# A minibinder against a Myxococcia cytochrome c

The binder covered a largely helical face of cytochrome c from Myxococcia, where leucine and methionine side chains lay among arginines and lysines. The binding effects described here were estimated by computation, as were the structures, and would need confirming by experiment.

Target sequence: MSLGLWLFTIGYSGYYFIFGTTTKNTVDKRVAVVLSSSDREFILDEMRGLLKGLRDIMEGLSKDNMKDISKALSNMGMKAAAHESHTLHRRLPIGFKMMGMGLRKKMDKLSTQLSQKKINRKQLLTELTTSMNTCVSCHSTYKIVTTYNSDKNPQRTKK

Starting binder sequence: DYEIYKLQLEITKLILKLFKIDLENMPDSPAARIARKAMKEFEKSIDEFEKILKEYKKNKGNKKKQKEIEKELDRVQEKMLDLILKIPFT

The predicted pose of the binder on its target:
């Protein structure tokens, strides 16, 4: 029937699976992820939540409160990302999604290990410091915008 | 413990690096100026914490002195943590 239509559908889906909705900026070399205003605010709220989680961990360490630390780690985990819309998930490039998911899975693992007393405070902080490489990598690679900043490119999508 | 404070300092410095990356190429705006000012205050508090941490290390073995220095480390840490939340994401 429509072999050409079927191949077009596969190619279109593969492109969006890898790239999402992105554009480039000649001044800032980071890849701009184009989102709606509400989806951008959702991502920024997630980033503020991760930052608050780091703050709460450091405060818990000062107060020697392992329960608060474990709770903060859990709040940084995969359940915090459960409310992502289908539209947002589709627009995020796979590299962005993989780094975010990897970080949140690591936070869940650390929360469990701390609750089971399989790691101590020093080991936790060492793992958090290592995990910050993911934070730096994502922030060095991507930025979130609500408009396209580049010229017309027929391979780019507009939303 | 010195190692705990040192690791907290390292994480805080990495948070500063994240803010610098995001603000480095941001166009001038009221929000950007507020964020940059808050980032400078945050950087100053990190420098203060690091300075006090060096005194903490020098007094290793003096439990009474280290308890006094820990109060100062905790005060500056609270200041750093409050500044983190004031830096707006834009």
């Amino acid at each position: 029937m429509s072999l050409g239509l079927w191949l077009f559908t596969i190619g279109y889906s593969g492109y969006y699976f890898i790239f999402g909705t992105t554009t480039k900026n000649t001044v800032d070399k980071r890849v701009a992820v184009v989102l709606s205003s509400s989806d951008r605010e959702f991502i920024l709220d997630e980033m503020r939540g991760l930052l608050k989680g780091l703050r709460d961990i450091m405060e818990g360490l000062s107060k020697d409160n392992m329960k608060d630390i474990s709770k903060a780690l859990s709040n940084m985990g995969m359940k915090a990302a459960a409310h992502e819309s289908h539209t947002l998930h589709r627009r995020l490039p796979i590299g962005f999604k993989m780094m975010g998911m990897g970080l949140r899975k690591k936070m869940d693992k650390l929360s469990t290990q701390l609750s089971q007393k399989k790691i101590n405070r020093k080991q936790l902080l060492t793992e958090l410091t290592t995990s910050m490489n993911t934070c730096v990598s994502c922030h060095s690679t991507y930025k979130i915008v609500t408009t396209y900043n580049s010229d017309k490119n027929p391979q780019r999508t507009k939303k | 413990d010195y190692e705990i404070y040192k690791l907290q300092l390292e994480i805080t410095k990495l948070i500063l690096k994240l803010f610098k990356i995001d603000l480095e190429n941001m166009p001038d705006s009221p929000a950007a100026r507020i964020a940059r000012k808050a980032m400078k205050e945050f950087e100053k508090s990190i420098d203060e914490f690091e300075k006090i941490l060096k005194e903490y290390k020098k007094n290793k073995g003096n439990k009474k002195k280290q308890k006094e220095i820990e109060k100062e480390l905790d005060r500056v840490q609270e200041k750093m943590l409050d500044l983190i939340l004031k830096i707006p994401f834009t």

The 90-residue binder engaged this face mainly through its first and third helices and its C-terminal loop. Each candidate was compared with the parent sequence, the best design up to that point.

## Methionine in place of Leu14, glutamate in place of Ile21, tryptophan in place of Asp74

In the binder's first helix, Leu14 rested on target Met132 and Ile21 on target His139. Asp74, in the third helix, had no steady partner. The modelled interaction became far weaker, and no reliable bound arrangement emerged. Putting charge at a nonpolar contact may have hurt, but the mutations could not be separated.

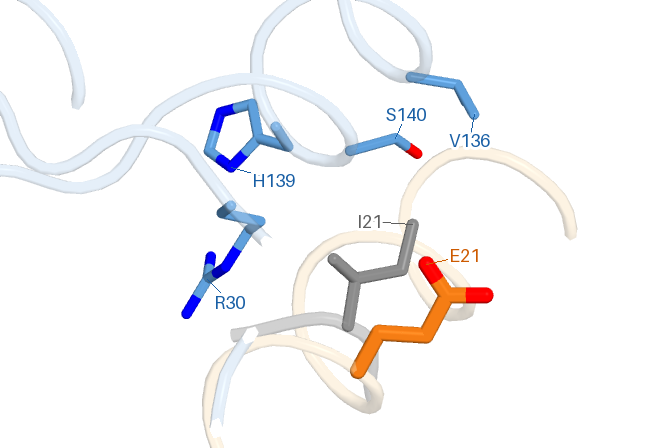
Glutamate in place of Ile21, overlaid on the parent's pose near target Arg30 and His139, with the old side chain gray, the new one orange and target residues blue. These views use one predicted model apiece and draw its polar contacts as dashes; the text counts only contacts that most of the models share.

## Methionine in place of Ile21, glutamine in place of Leu81, tyrosine in place of Phe89

Binder Ile21 touched target His139, while third-helix Leu81 lay across target Arg55, Met58 and Glu59. Phe89, in the terminal loop, covered target Met47, Arg48 and Leu51. This combination was predicted to destabilize the complex severely. The binder could not be placed with confidence, leaving no contacts to explain why.

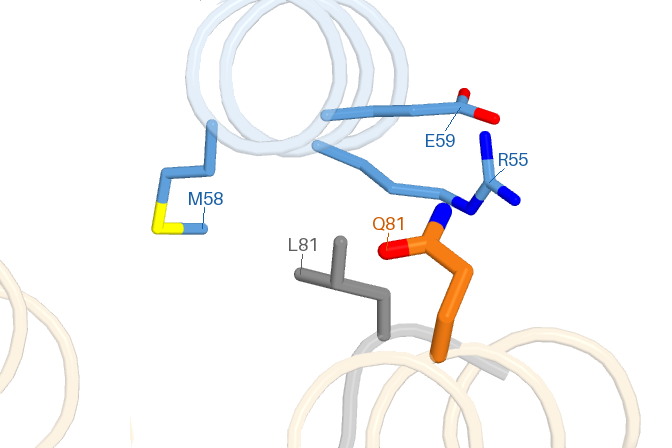
Glutamine in place of Leu81, overlaid on the parent's pose beside target Arg55, Met58 and Glu59.

## Alanine in place of Asp74, aspartate in place of Leu85, histidine in place of Phe89

Binder Asp74 had no lasting contact, third-helix Leu85 leaned on target Lys52 and Arg55, and Phe89 covered the patch around target Met47. The candidate was expected to reduce affinity. Asp85 formed a salt bridge with target Arg55, but binder Asp82 lost its own, and His89 kept only target Arg48. Exchanging one salt bridge for another probably could not repay the lost nonpolar contact.

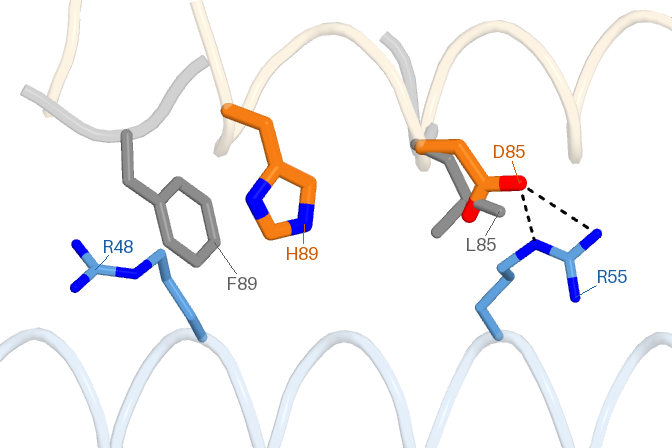
Histidine in place of Phe89 and aspartate in place of Leu85 near target Arg48 and Arg55, with the parent overlaid on the new pose.

## Leucine in place of Gln77, tyrosine in place of Phe89

From the third helix, binder Gln77 hydrogen-bonded to target Ser62, while Phe89 met target Met47, Arg48 and Leu51. The modelled interaction stayed about the same, so the parent sequence was retained. Leu77 only grazed target Met58 and Ser62, and Tyr89 rested on target Met47. Both mutations may have been neutral, or their effects may have cancelled.

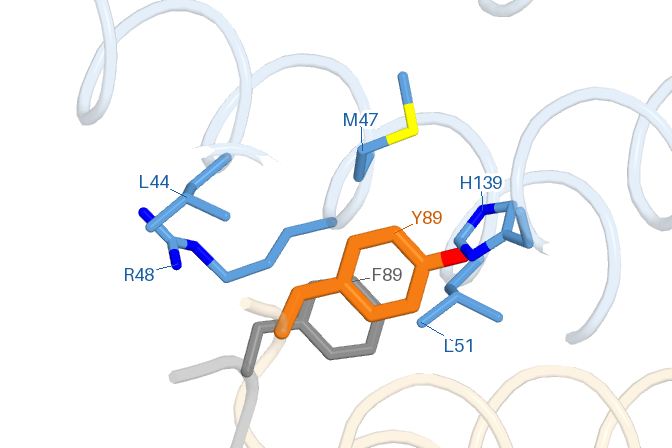
Tyrosine in place of Phe89 among target Leu44, Met47, Arg48 and Leu51.

## Tyrosine in place of Phe19, asparagine in place of Gln77, asparagine in place of Thr90

First-helix Phe19 brushed target Leu51, binder Gln77 bonded to target Ser62, and the terminal Thr90 made a backbone hydrogen bond to target Arg40. Together the mutations were predicted to destabilize the complex. Tyr19 sat more firmly on target Leu51, but both hydrogen bonds disappeared, and binder Gln8 stopped resting against target Met58 and Leu125. Those losses plausibly outweighed the gain.

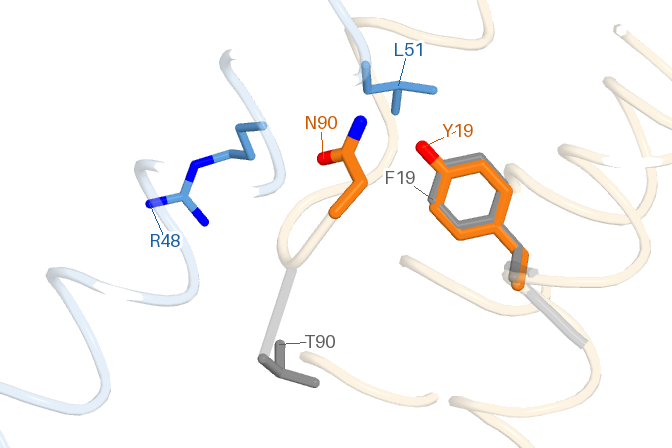
Asparagine in place of Thr90 and tyrosine in place of Phe19, with target Arg48 and Leu51 and the parent overlaid on the new pose.

## Isoleucine in place of Leu14, lysine in place of Leu18, alanine in place of Phe89

Binder Leu14 touched target Met132, and Leu18, a turn further along, nestled against target Cys135, Val136 and His139. Phe89 covered the patch around target Met47. Predicted affinity fell sharply, with no dependable model of the complex. Burying a lysine and removing an aromatic ring could each have been costly.

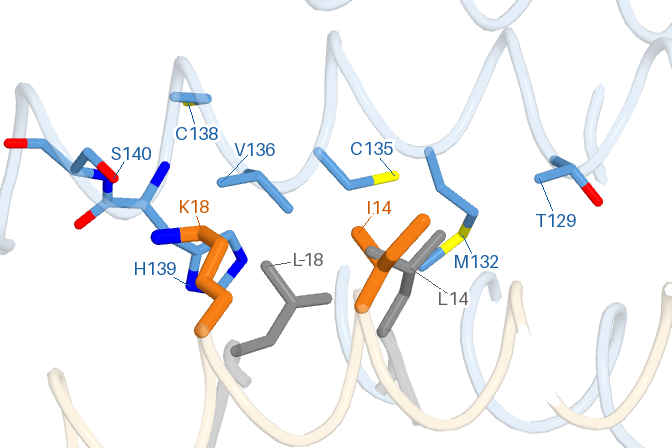
Lysine in place of Leu18 and isoleucine in place of Leu14, overlaid on the parent's pose near target Met132, Cys135, Val136 and His139.

## Phenylalanine in place of Asn25, tyrosine in place of Phe89

Binder Asn25, in the loop after the first helix, touched target Asp28, and Phe89 lay on target Met47, Arg48 and Leu51. The modelled interaction got much weaker, and the binder found no convincing position. Since Tyr89 had been tolerated alongside Leu77, suspicion fell on Phe25, a bulky ring replacing a polar group beside an acid, though it was never tested alone.

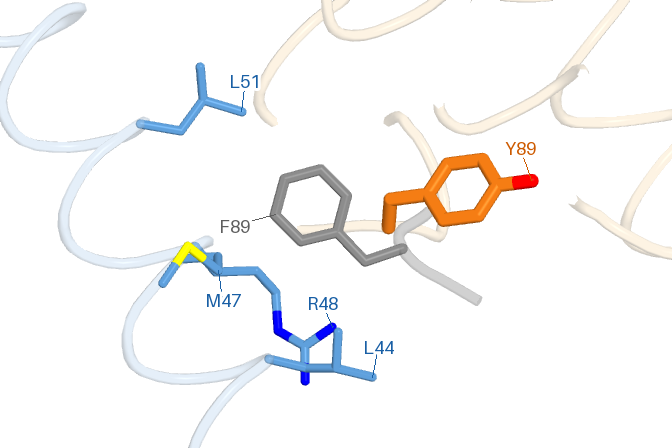
Tyrosine in place of Phe89, overlaid on the parent's pose near target Leu44, Met47, Arg48 and Leu51.

## Isoleucine in place of Leu18, glutamine in place of Glu24

Binder Leu18 sat against target Cys135, Val136 and His139, whereas loop residue Glu24 had no regular partner. This pair was expected to enhance affinity, and the candidate became the parent sequence. Ile18 kept the same neighbors, Gln24 skimmed target Arg30, and binder Thr12 gained contact with target Met58. Isoleucine's branching may have fitted the site better, although the credit belonged to the pair.

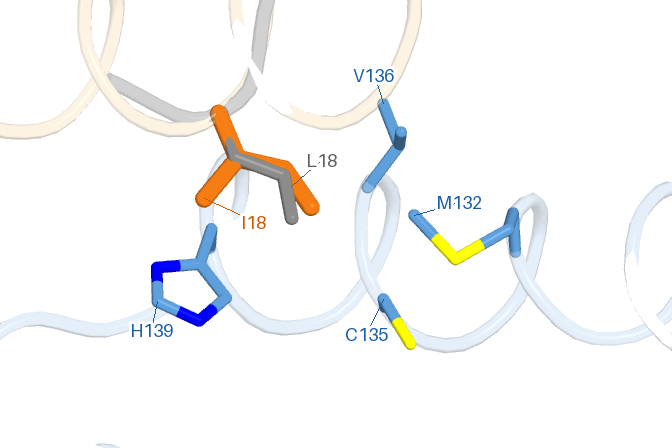
Isoleucine in place of Leu18 against target Met132, Cys135, Val136 and His139.

## Asparagine in place of Leu14, arginine in place of Leu81

Binder Leu14 contacted target Met132, and Leu81 spanned target Arg55, Met58 and Glu59. Predicted stability was essentially unchanged, and neither mutation was kept at this stage. Asn14 reached target Val136 as well as Met132. Arg81 preserved leucine's contacts but brought positive charge near target Arg55, a repulsion that target Glu59 may have offset.

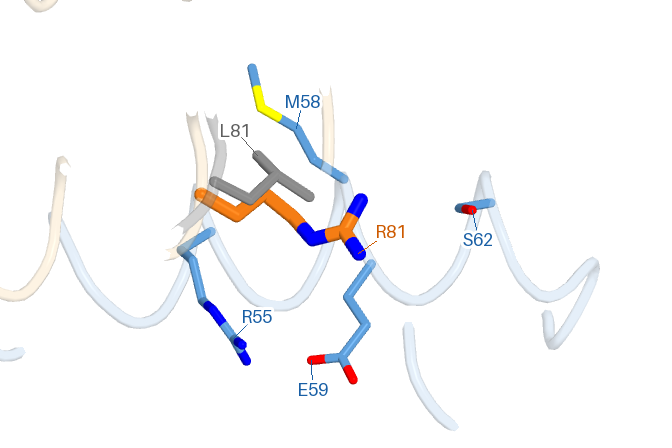
Arginine in place of Leu81 beside target Arg55, Met58, Glu59 and Ser62.

## Asparagine in place of Leu14, lysine in place of Ala35, arginine in place of Leu81

Binder Leu14 again started on target Met132 and Leu81 on target Arg55, Met58 and Glu59. Ala35, in the second helix, made no steady contact. The modelled interaction got stronger, and all three mutations were carried forward.

Asn14 and Arg81 had the same partners as in the previous candidate. Binder Ile21 gained a backbone hydrogen bond to target Arg30, and binder Ile11 shifted from target Met58 to Met132. Only Lys35 distinguished the two candidates, yet it had no steady target partner, so any influence was presumably indirect.

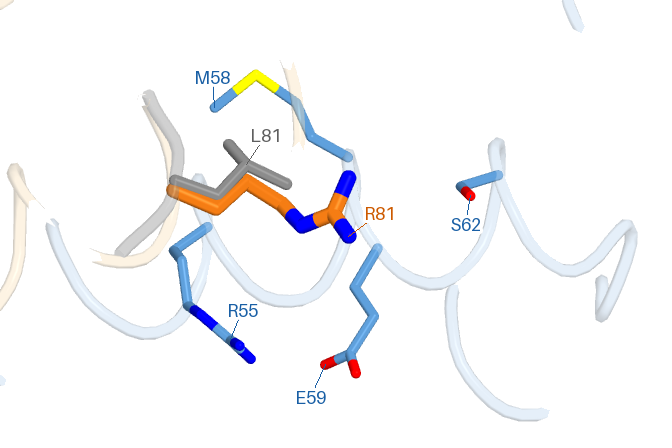
Arginine in place of Leu81 with target Arg55, Met58, Glu59 and Ser62.

## Methionine in place of Ile18, methionine in place of Lys35, leucine in place of Ile84

Binder Ile18 occupied the site at target Cys135, Val136 and His139, Lys35 lacked a partner, and third-helix Ile84 touched target Leu51. A loss of affinity was predicted, and the candidate was set aside. The new residues kept the old contacts, but binder Phe19 left target Leu51 and Phe89 lost a backbone hydrogen bond to target Arg48. Binder Asp22 gained a salt bridge to target Arg30. Altered side-chain shapes may have shifted the fit, with no single mutation clearly responsible.

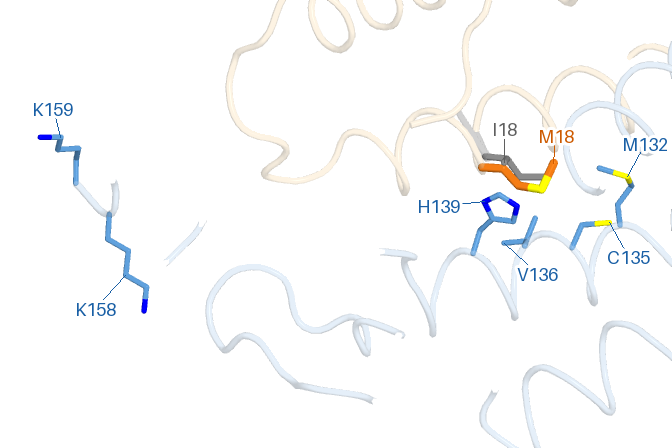
Methionine in place of Ile18 near target Met132, Cys135, Val136 and His139.

## Tyrosine in place of Phe89

Binder Phe89 lay on target Met47, Arg48 and Leu51, with its backbone hydrogen-bonded to Arg48. The mutation was predicted to stabilize the complex and entered the parent sequence. Tyr89 kept that bond and traded target Leu51 for Leu44, while binder Gln77 gained a hydrogen bond to the backbone of target Met58.

Tyrosine probably suited this partly polar patch by keeping the ring while adding a hydroxyl. Its earlier appearances had involved other mutations and a different parent, either of which could have masked a benefit.

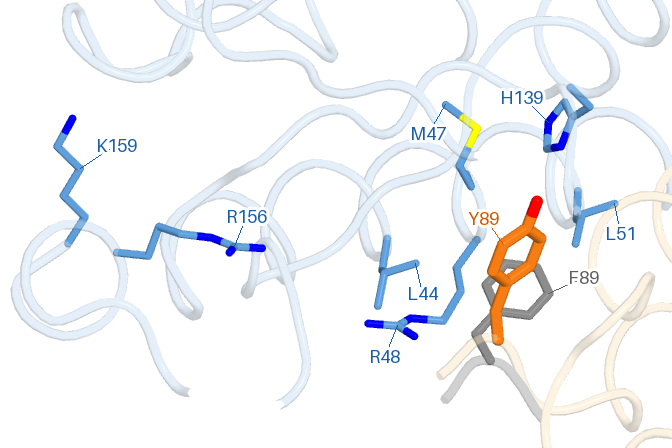
Tyrosine in place of Phe89 beside target Leu44, Met47, Arg48 and Leu51.

## Glutamine in place of Asp22, isoleucine in place of Leu85

At the end of the first helix, binder Asp22 hydrogen-bonded to target His139, while Leu85 leaned on target Lys52 and Arg55. The modelled interaction weakened, so both were left as they were. Gln22 hardly reached the histidine, Ile85 lost target Lys52, and binder Gln77 let go of target Met58. The short acid and leucine's reach seemed better matched to these sites, though they were changed together.

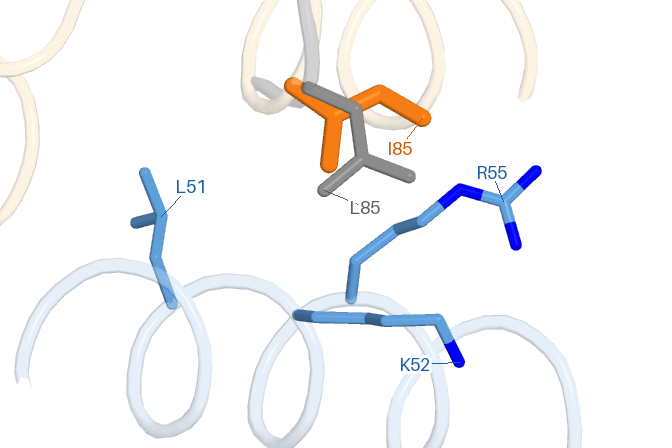
Isoleucine in place of Leu85 near target Leu51, Lys52 and Arg55.

## Leucine in place of Arg81

Binder Arg81 stretched across target Arg55, Met58 and Glu59, close to the like charge of Arg55. Restoring leucine was expected to reduce affinity, and arginine stayed. Leu81 touched the same residues, but binder Gln77 lost its hydrogen bond, and binder Gln8 and Ile11 left target Leu61 and Leu128 for other contacts. In this parent, arginine may have helped seat the helices despite the nearby positive charge.

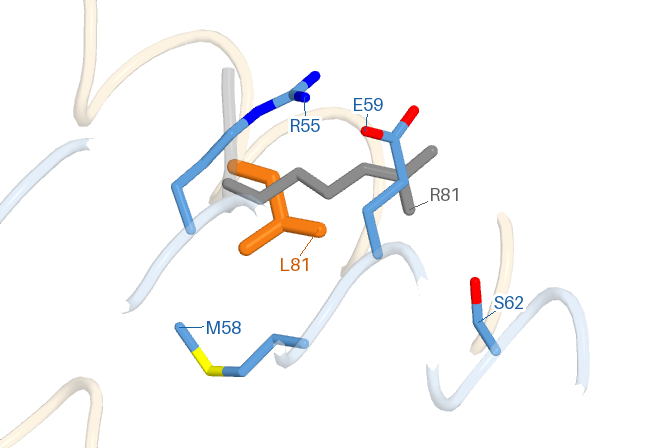
Leucine in place of Arg81 beside target Arg55, Met58, Glu59 and Ser62.

## Methionine in place of Asn14, asparagine in place of Ile21, glutamine in place of Leu85

Binder Asn14 touched target Met132, Ile21 rested on target His139 while its backbone bonded to target Arg30, and Leu85 met target Lys52 and Arg55. The predicted result was a far less stable complex. Met14 spread onto target Asn133 and Val136, but Asn21 lost His139 and Gln85 lost Lys52. Making two nonpolar contacts polar probably cost more than methionine could return.

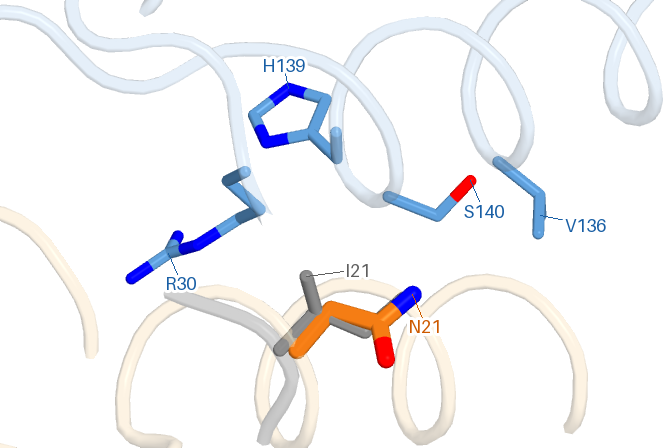
Asparagine in place of Ile21 near target Arg30, Val136, His139 and Ser140.

## Leucine in place of Ile11

Midway along the first helix, binder Ile11 fitted against target Leu128. Although the mutation merely moved a methyl group, the modelled interaction got far weaker. Leu11 contacted target Met58 and Met132 instead, and binder Gln77 lost its hold on Met58. The position appeared to depend on exact shape as well as hydrophobicity.

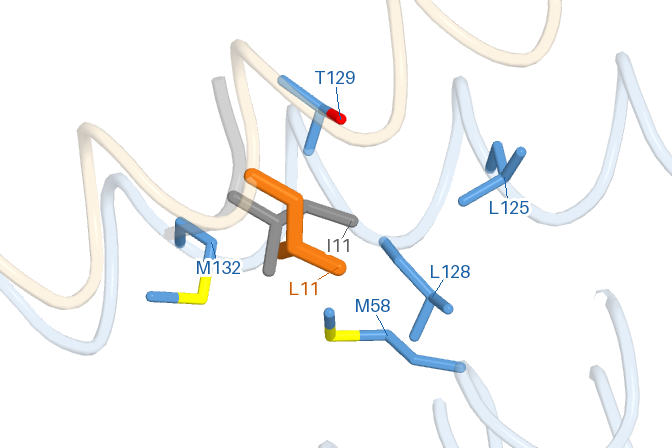
Leucine in place of Ile11 among target Met58, Leu125, Leu128 and Met132.

## Histidine in place of Tyr89

Binder Tyr89 covered target Leu44, Met47 and Arg48 and made a backbone hydrogen bond to Arg48. Histidine was expected to reduce affinity greatly. It touched only target Arg48, as it had earlier, and the hydrogen bond was gone. Its smaller, more polar ring apparently could not cover the nonpolar part of the patch.

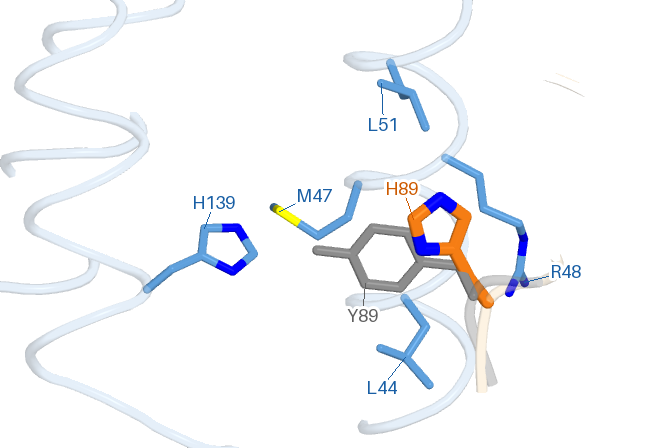
Histidine in place of Tyr89 near target Leu44, Met47, Arg48 and Leu51.

## Valine in place of Ile18

Binder Ile18 sat against target Cys135, Val136 and His139. Shortening it was predicted to destabilize the complex, and isoleucine remained. Val18 had the same neighbors, so contacts alone did not explain the decline. With one carbon fewer, it probably filled the space less completely.

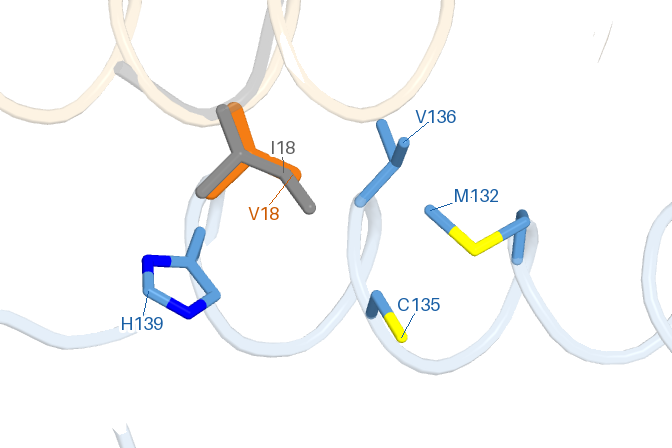
Valine in place of Ile18 against target Met132, Cys135, Val136 and His139.

## The final design

The best design was the candidate that introduced Tyr89 alone, on a parent already carrying Asn14, Ile18, Gln24, Lys35 and Arg81. Its interface was modelled with confidence, and its predicted interaction was far stronger than that of the starting binder.

Final sequence: DYEIYKLQLEITKNILKIFKIDLQNMPDSPAARIKRKAMKEFEKSIDEFEKILKEYKKNKGNKKKQKEIEKELDRVQEKMRDLILKIPYT

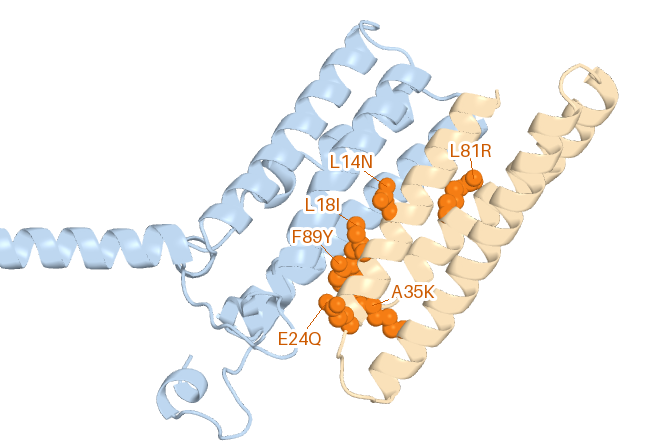
The final complex, with the target pale blue, the binder pale orange and side chains that differ from the start as orange spheres.

## What the predictions favored

In the binder's first helix, the predictions favored isoleucine at position 11 against target Leu128 and at 18 against target Cys135, Val136 and His139. In the terminal loop they favored tyrosine at 89 over target Leu44, Met47 and Arg48, and in the third helix arginine at 81 across target Arg55, Met58 and Glu59, at least in the final background.

Evidence from combined mutations also supported keeping binder Ile21 and Asp22 at target His139, and binder Leu85 along target Lys52 and Arg55. Position 14 tolerated a small polar residue. Binder Gln77's hydrogen bond to target Met58 vanished in most of the later, poorer candidates, making it a possible sign of good seating.

The predictions argued against polar or charged side chains at binder positions 18, 21 and 85, and against small ones at 89. Even conservative mutations, such as leucine at 11 or valine at 18, were expected to cost affinity where this target called for a particular shape.